The surface to be covered is formed by two helices and their neighbouring loops in the response regulatory domain of NtrC, a DNA-binding transcriptional regulator from Bradyrhizobium sp. The binder is a helical miniprotein of 74 residues.

Target sequence: SILVADDDTAIRTVLNQALSRAGYEVRLTGNAATLWRWVSQGEGDLVITDVVMPDENAFDLLPRIKKMRPNLPVIVMSAQNTFMTAIRPSERGAYEYLPKPFDLKELITIVGRAL

Starting binder: SELSERRREEYRREQERLRRQLEELIEEIRRDGGLTAAHAERFDAIMRDYRGKLGREELDAMLEFFIDELLRNQ

Backbone model:
Amino acid sequence: SILVADDDTAIRTVLNQALSRAGYEVRLTGNAATLWRWVSQGEGDLVITDVVMPDENAFDLLPRIKKMRPNLPVIVMSAQNTFMTAIRPSERGAYEYLPKPFDLKELITIVGRAL
Amino acid sequence: SELSERRREEYRREQERLRRQLEELIEEIRRDGGLTAAHAERFDAIMRDYRGKLGREELDAMLEFFIDELLRNQ
Repeated sequence: SILVADDDTAIRTVLNQALSRAGYEVRLTGNAATLWRWVSQGEGDLVITDVVMPDENAFDLLPRIKKMRPNLPVIVMSAQNTFMTAIRPSERGAYEYLPKPFDLKELITIVGRAL
Repeated sequence: SELSERRREEYRREQERLRRQLEELIEEIRRDGGLTAAHAERFDAIMRDYRGKLGREELDAMLEFFIDELLRNQ
């Protein structure tokens, strides 16, 4: 199953449909607290999260996820390409960065690779 | 009956109208290099406008069409 965190309801709708059509079971939330609860309960095989959420930044959340579940892949969606270059991901921190605007095909490809 | 046919024609016109709006949005997404939050919000708004005009099956089909086109391109 895939856990998705993005505070934009319309983005969640598109991701839900695209991932479900690709055959994945999806759980979606608008906030970091719910995502963390799911992760800490052992749910999910992959996380897709936006950087900015109303309650917590994904980069503050990512170290906690990695510490608790080091093998859980996390895809982070970011609007800042410079940020992605400067933070060139450690494989232990984030599995992949996906820039915004994002290509839905690319997202589905990355998801298939991570699982 | 003529009344039944008029309702069917009106329904068809609404479906065509929705399809054209989604096609326009798809073209914008392609020109912008990918999906933005603004695109997704516009998609949601378009679909909301048709909830009283089209049935769930037709709206689900248009959602699938939208996703298919975004997945097909490039």

All structures and binding outcomes here are computational estimates, and none has been measured. Mutations are always in the binder, and each mutant is built on the current lead, the best design so far. The first lead is the starting binder, which has no reliably modelled position on the target.

Mutant 1, E16R/G34V/D60N, alters helix 1, the following loop and helix 3, where no contacts are established. Is it bad news for predicted binding?

Result: Yes, it is bad news, and the starting binder stays. Neither design docks convincingly, so contacts cannot explain the difference.

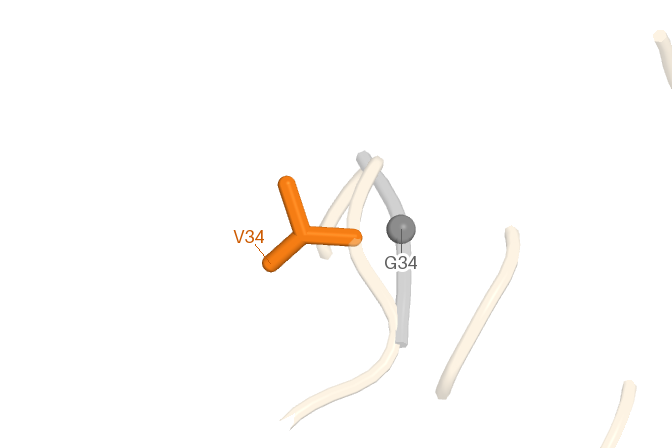
G34V, with no target residue near enough to draw; close-ups show old side chains in gray, new ones in orange and target residues in blue. These views use one predicted model apiece and draw its polar contacts as dashes; only those that persist from model to model count as bonds in the text.

Mutant 2, R17E/D44K/L63G/E64D, changes all three helices, again with no known contacts. Is it a poorer predicted binder than the current lead?

Result: No, it is better and becomes the lead, now with a defined pose. Binder K44 hydrogen-bonds to target T9 and lies against target A10 and T13, while binder D64 forms a salt bridge with target R21. Binder G63 grazes target Q17, and binder E17 makes no lasting contact. Removing the leucine may let helix 3 approach, but no mutation can be credited alone.

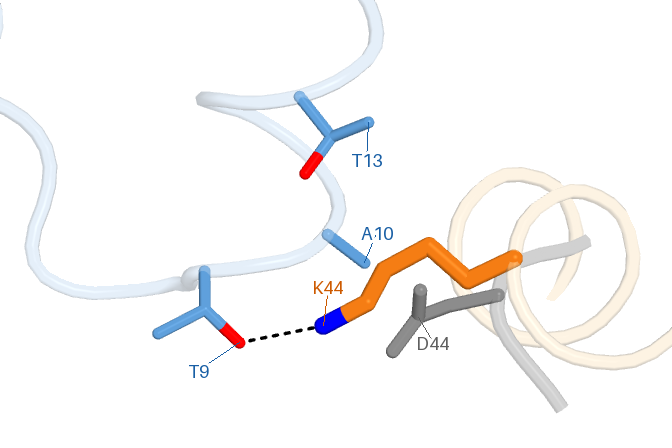
D44K beside target T9, A10 and T13.

Mutant 3 is E41R/I67L/D68Y. In helix 2, binder E41 touches target A10 near the like-charged target D8. In helix 3, binder I67 rests on target Q17, A18 and R21, and binder D68 pairs with that arginine. Does predicted binding at least match the lead's?

Result: No, it falls far short, with no dependable pose. Losing a salt bridge and reshaping the adjacent packing may outweigh any relief of repulsion.

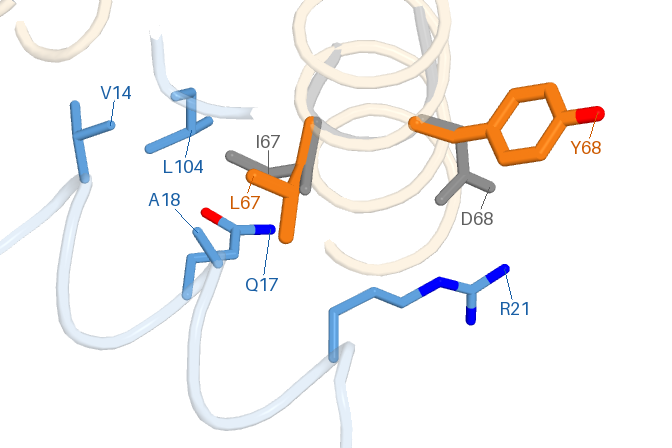
I67L/D68Y beside target Q17, A18 and R21.

Mutant 4 is G34W/A37R/G63S/D68Q. Binder G34 skims the target's P101–D103 loop, binder A37 brushes target D8 and I11, and binder G63 and D68 meet target Q17 and R21 respectively. Which way does predicted binding move?

Result: Sharply downward, and the docking becomes uncertain. Three small residues grow, possibly crowding the interface, and glutamine lacks the charge for a salt bridge.

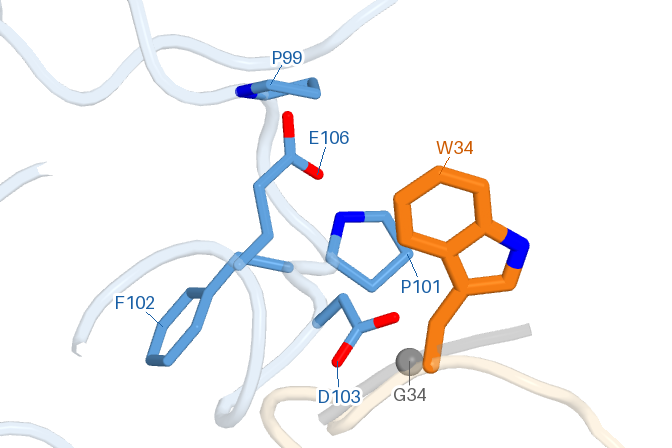
G34W beside target P101, F102 and D103.

Mutant 5 is A40L/E41A/I67T. Binder A40 sits against target A10 and I11, binder E41 against target A10, and binder I67 against target Q17, A18 and R21. Is this bad news for modelled binding?

Result: Yes, very bad, and no clear pose remains. Leucine may be too large for the alanine's space, while threonine offers less nonpolar surface than isoleucine.

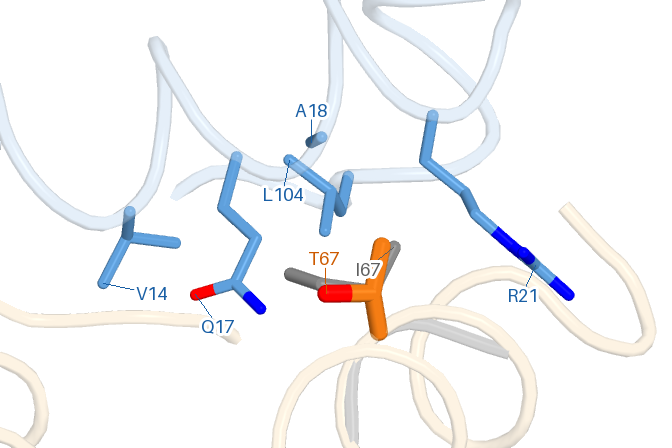
I67T beside target Q17, A18 and R21.

Mutant 6 is A37I/L70V/L71E. Binder A37 lightly meets target D8 and I11. Both helix 3 leucines contact target L104, the second also reaching target K105. Is this a poorer predicted binder?

Result: Yes, far poorer, and it cannot be placed reliably. Shortening one leucine and charging the other probably weakens the hydrophobic cover over target L104.

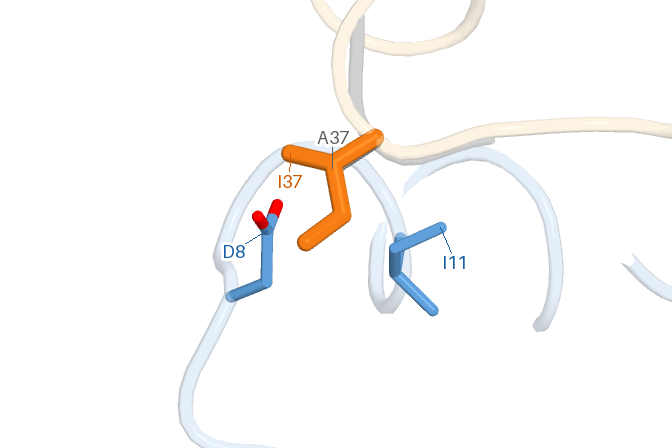
A37I beside target D8 and I11.

Mutant 7 is L35S/D64E/I67D. Binder loop residue L35 nestles against target V14 and F102, sharing a backbone hydrogen bond with the latter. Binder D64 and I67 both engage target R21. I need predicted binding as good as the lead's, so does this clear the bar?

Result: No, it misses widely and loses its defined pose. Making two hydrophobic contact residues polar is a likelier cause than lengthening the acid.

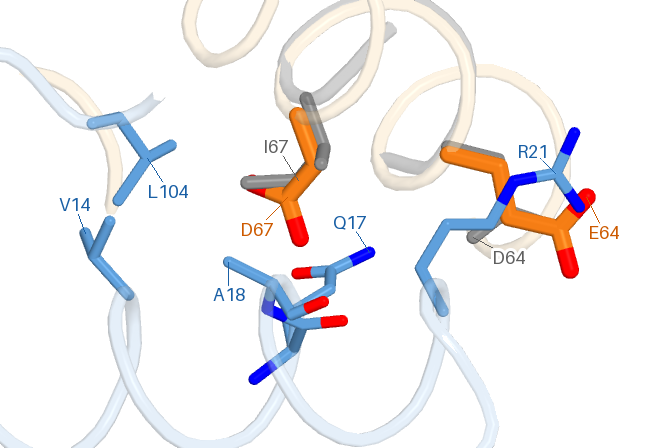
D64E/I67D beside target Q17, A18 and R21.

Mutant 8 is E27A/A37S/E41A. Binder E27, in helix 1, has no regular target partner, while binder A37 and E41 lie near target D8. In which direction does computed binding go?

Result: Upward, making this the current lead. Binder S37 hydrogen-bonds to target D8, binder A41 just reaches target A10, and binder A27 stays off the interface. Binder D64 also gains a hydrogen bond to target Q17. The target aspartate plausibly prefers a neighbouring hydroxyl to another acid. E41A also appeared in mutant 5, which points suspicion there toward A40L or I67T.

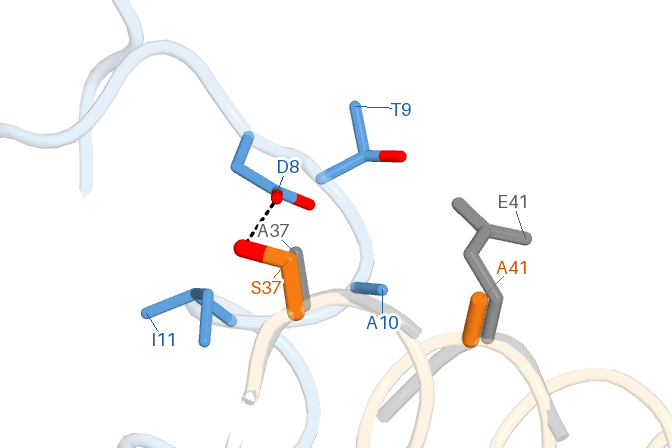
A37S/E41A beside target D8, T9, A10 and I11.

Mutant 9 is G34Y/S37A/I67F/R72M. Binder G34 grazes target P101 and F102, binder S37 bonds to target D8, and binder I67 contacts target Q17, A18, R21 and L104. Binder R72, in the tail, has no steady partner. Is this bad news for predicted binding?

Result: Yes, very bad, despite new contacts. Binder Y34 covers target P101–D103, and binder M72 makes a backbone hydrogen bond to target K105. However, binder F67 trades target R21 for V14, binder L35 and F43 shift their packing, and the hydrogen bonds to target D8 and Q17 vanish. The larger rings may displace a well-fitted interface.

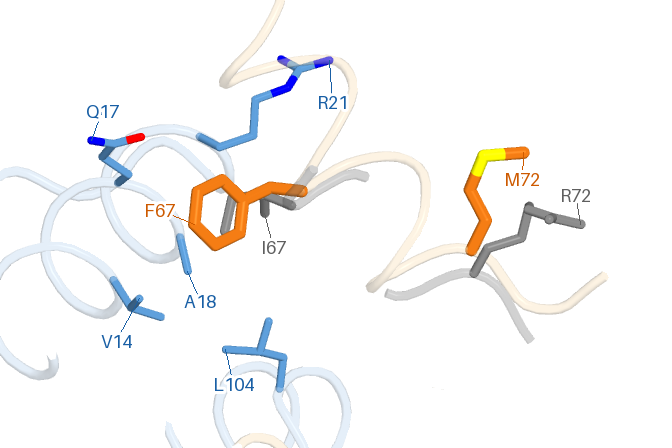
I67F/R72M with target V14, Q17, A18, R21 and L104.

Mutant 10 is G34V alone, replacing the loop glycine that skims target P101 and F102. Is it a poorer predicted binder than the current lead?

Result: No, it is far better and takes the lead. Valine lies against both residues, probably supplying nonpolar contact that glycine cannot. Binder R72 gains a backbone hydrogen bond to target K105, while binder I67 leaves target L104. G34V did not rescue mutant 1, so its benefit may require an already docked binder.

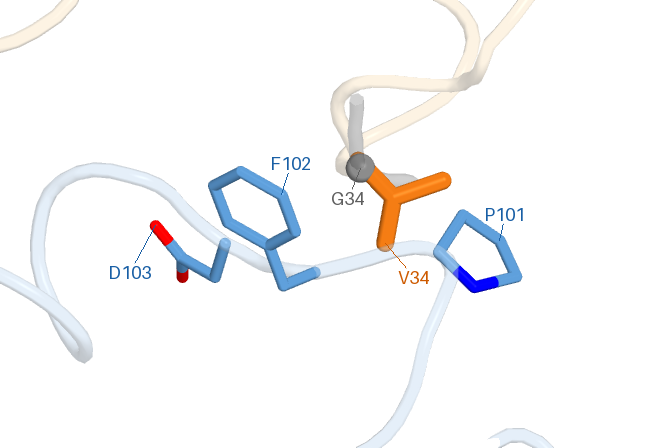
G34V beside target P101, F102 and D103.

Mutant 11, L35D, replaces the loop leucine lying on target V14 and F102. Is it expected to bind at least as well as the lead?

Result: No, it falls far short, with no credible pose. This single mutation shows that the position matters, probably because a charge is costly to bury against nonpolar side chains.

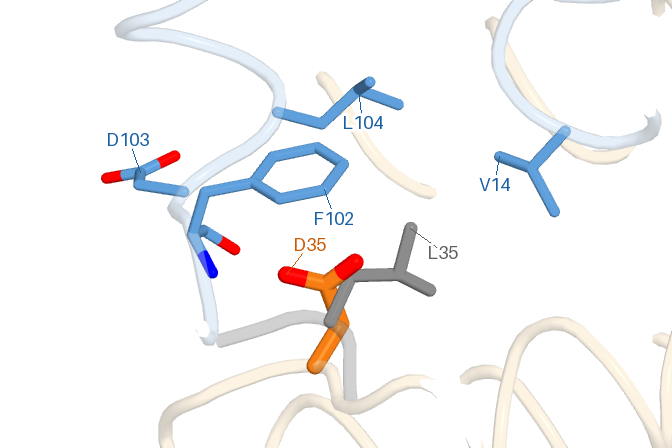
L35D beside target V14, F102, D103 and L104.

Mutant 12 is E23R/T36S/R72K. Binder E23, in helix 1, is off the interface, binder T36 touches target P101 from the loop, and binder R72 bonds to target K105. Where does predicted binding move?

Result: Nowhere much, so the lead stays. Binder R23 finds no partner, while binder S36 and K72 keep the old contacts. A bond made through the backbone presumably depends little on the side chain.

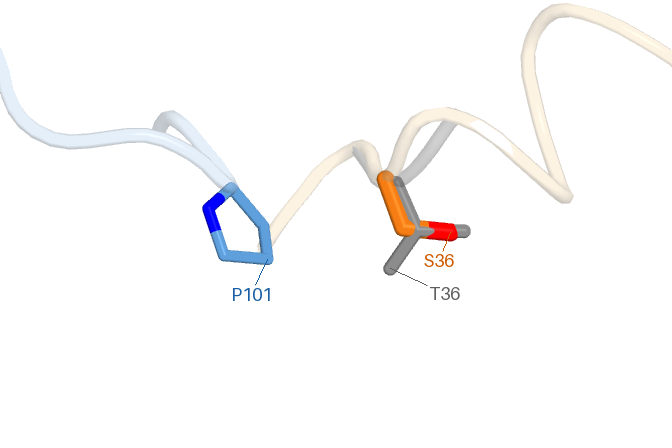
T36S beside target P101.

Mutant 13, I67M, changes the helix 3 residue resting on target Q17, A18 and R21. May I ask whether that is bad news for modelled binding?

Result: Yes, very bad, and the pose becomes unreliable. Methionine is also hydrophobic, so isoleucine's compact, branched shape appears to matter.

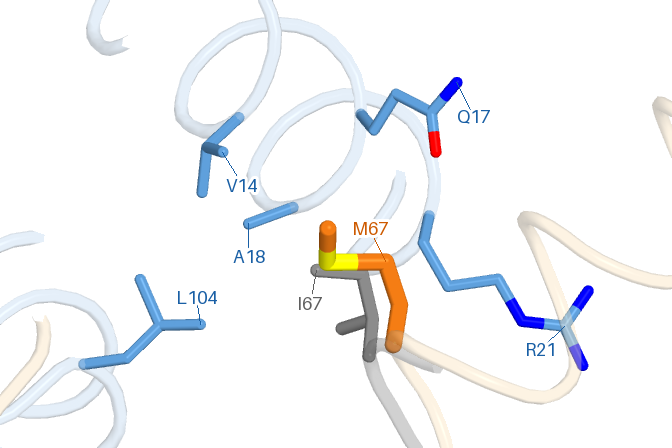
I67M beside target Q17, A18 and R21.

Mutant 14, V34R, replaces the valine against target P101 and F102. Is it a poorer predicted binder?

Result: No, it is roughly equivalent, and the lead keeps valine. Arginine retains both contacts and hydrogen-bonds to the backbone of target P101. Binder I67 regains target L104, but binder S37 loses its bond to target D8. Arginine's nonpolar stem may stand in for valine, with the other changes cancelling out.

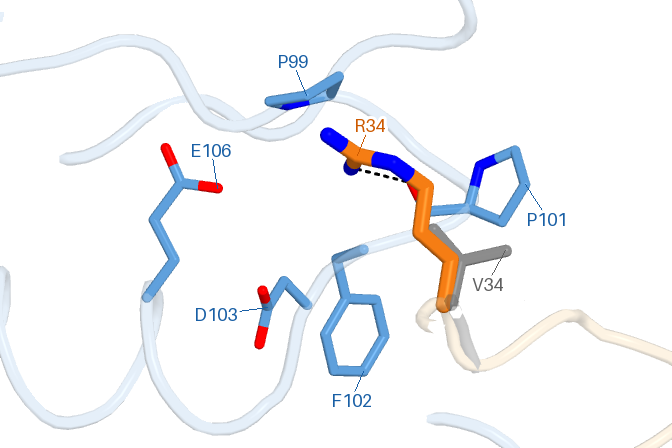
V34R beside target P101, F102 and D103.

Mutant 15 is L35F/F43M/G63A/L70N. Binder L35 contacts target V14 and F102, and binder F43, in helix 2, covers target T13 and V14. Binder G63 and L70 meet target Q17 and L104 respectively. Does predicted binding reach the lead's standard?

Result: No, it is far below, without a settled pose. Altering three hydrophobic contacts probably spoils the fit, though their effects cannot be separated.

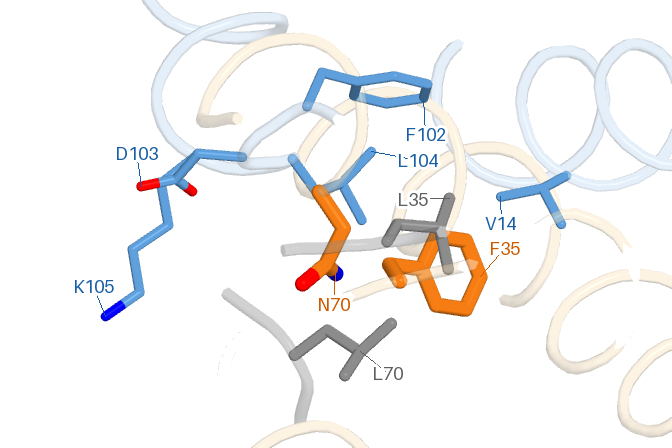
L35F/L70N beside target V14, F102 and L104.

Mutant 16 is A40S/G63V/D64Y. Binder A40 touches target A10 and I11, binder G63 brushes target Q17, and binder D64 bonds to target Q17 and R21. Which way does expected binding go?

Result: Steeply downward, leaving no trustworthy docking. Tyrosine cannot keep the salt bridge, and valine may crowd the space that glycine leaves.

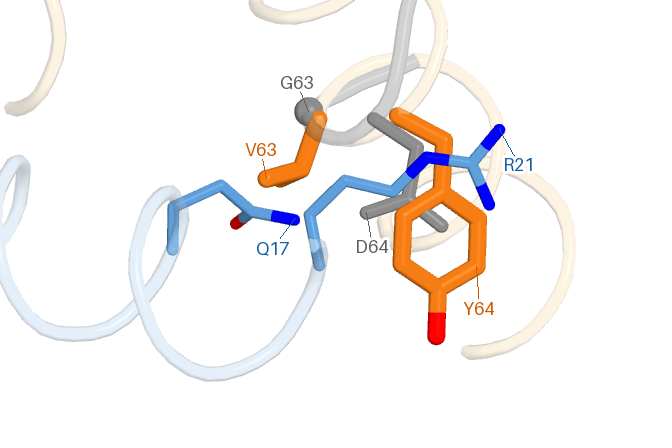
G63V/D64Y beside target Q17 and R21.

Mutant 17, L35I/A40G/F43V/K44M, changes loop and helix 2 residues that together cover target T9, A10, I11, T13, V14 and F102. Is it bad news for predicted binding?

Result: Yes, very bad, and the binder has no clear placement. Smaller side chains at binder positions 40 and 43 may leave gaps, although either of the other mutations could contribute.

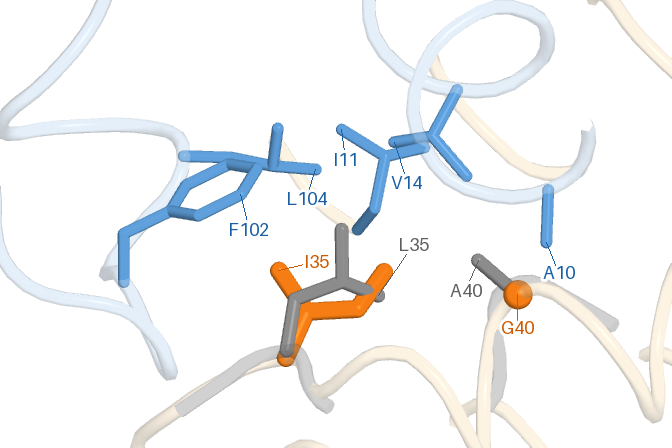
L35I/A40G beside target A10, I11, V14 and F102.

Mutant 18 is T36I/F43L/L71Y. Binder T36 meets target P101, binder F43 covers target T13 and V14, and binder L71 lies against target L104, K105 and I108. Is this a poorer predicted binder?

Result: Yes, much poorer, with no convincing pose. Removing one aromatic ring and adding another elsewhere may upset the packing on both target helices.

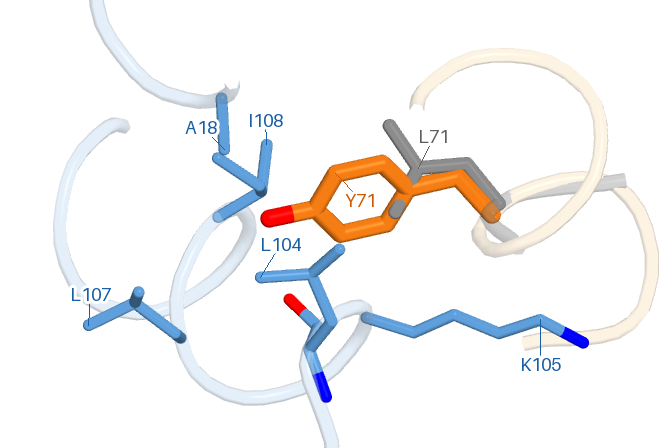
L71Y beside target L104, K105 and I108.

The best design overall is mutant 10, which carries R17E/E27A/G34V/A37S/E41A/D44K/L63G/E64D. Its interface is confidently modelled, and it is predicted to bind far better than the starting binder.

Final sequence: SELSERRREEYRREQEELRRQLEELIAEIRRDGVLTSAHAARFKAIMRDYRGKLGREELDAMGDFFIDELLRNQ

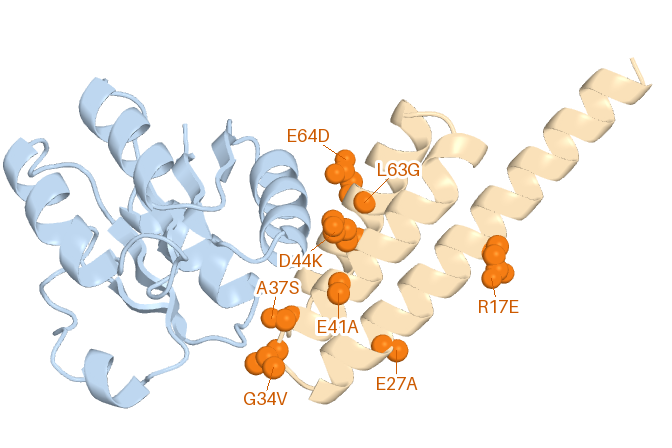
The final complex, with the target in pale blue, the binder in pale orange and side chains changed from the start as orange spheres.

The predictions favor a closely fitted hydrophobic centre, and single mutations give the firmest evidence. Binder position 34 benefits from a side chain that lies on target P101 and F102, whether valine or arginine. Position 35 favors leucine over aspartate against target V14 and F102, and position 67 favors isoleucine over methionine against target Q17, A18 and R21.

Combined mutations suggest, less firmly, keeping the binder's small A40 and G63, aromatic F43, and L70 and L71 over target L104. Around this centre, the predictions favor binder S37 beside target D8, binder K44 along the target's first helix, and the binder's acidic D64 and D68 facing target R21. They argue against an acid near target D8, polar replacements for the contacting leucines and isoleucine, and added bulk where the helices approach closely.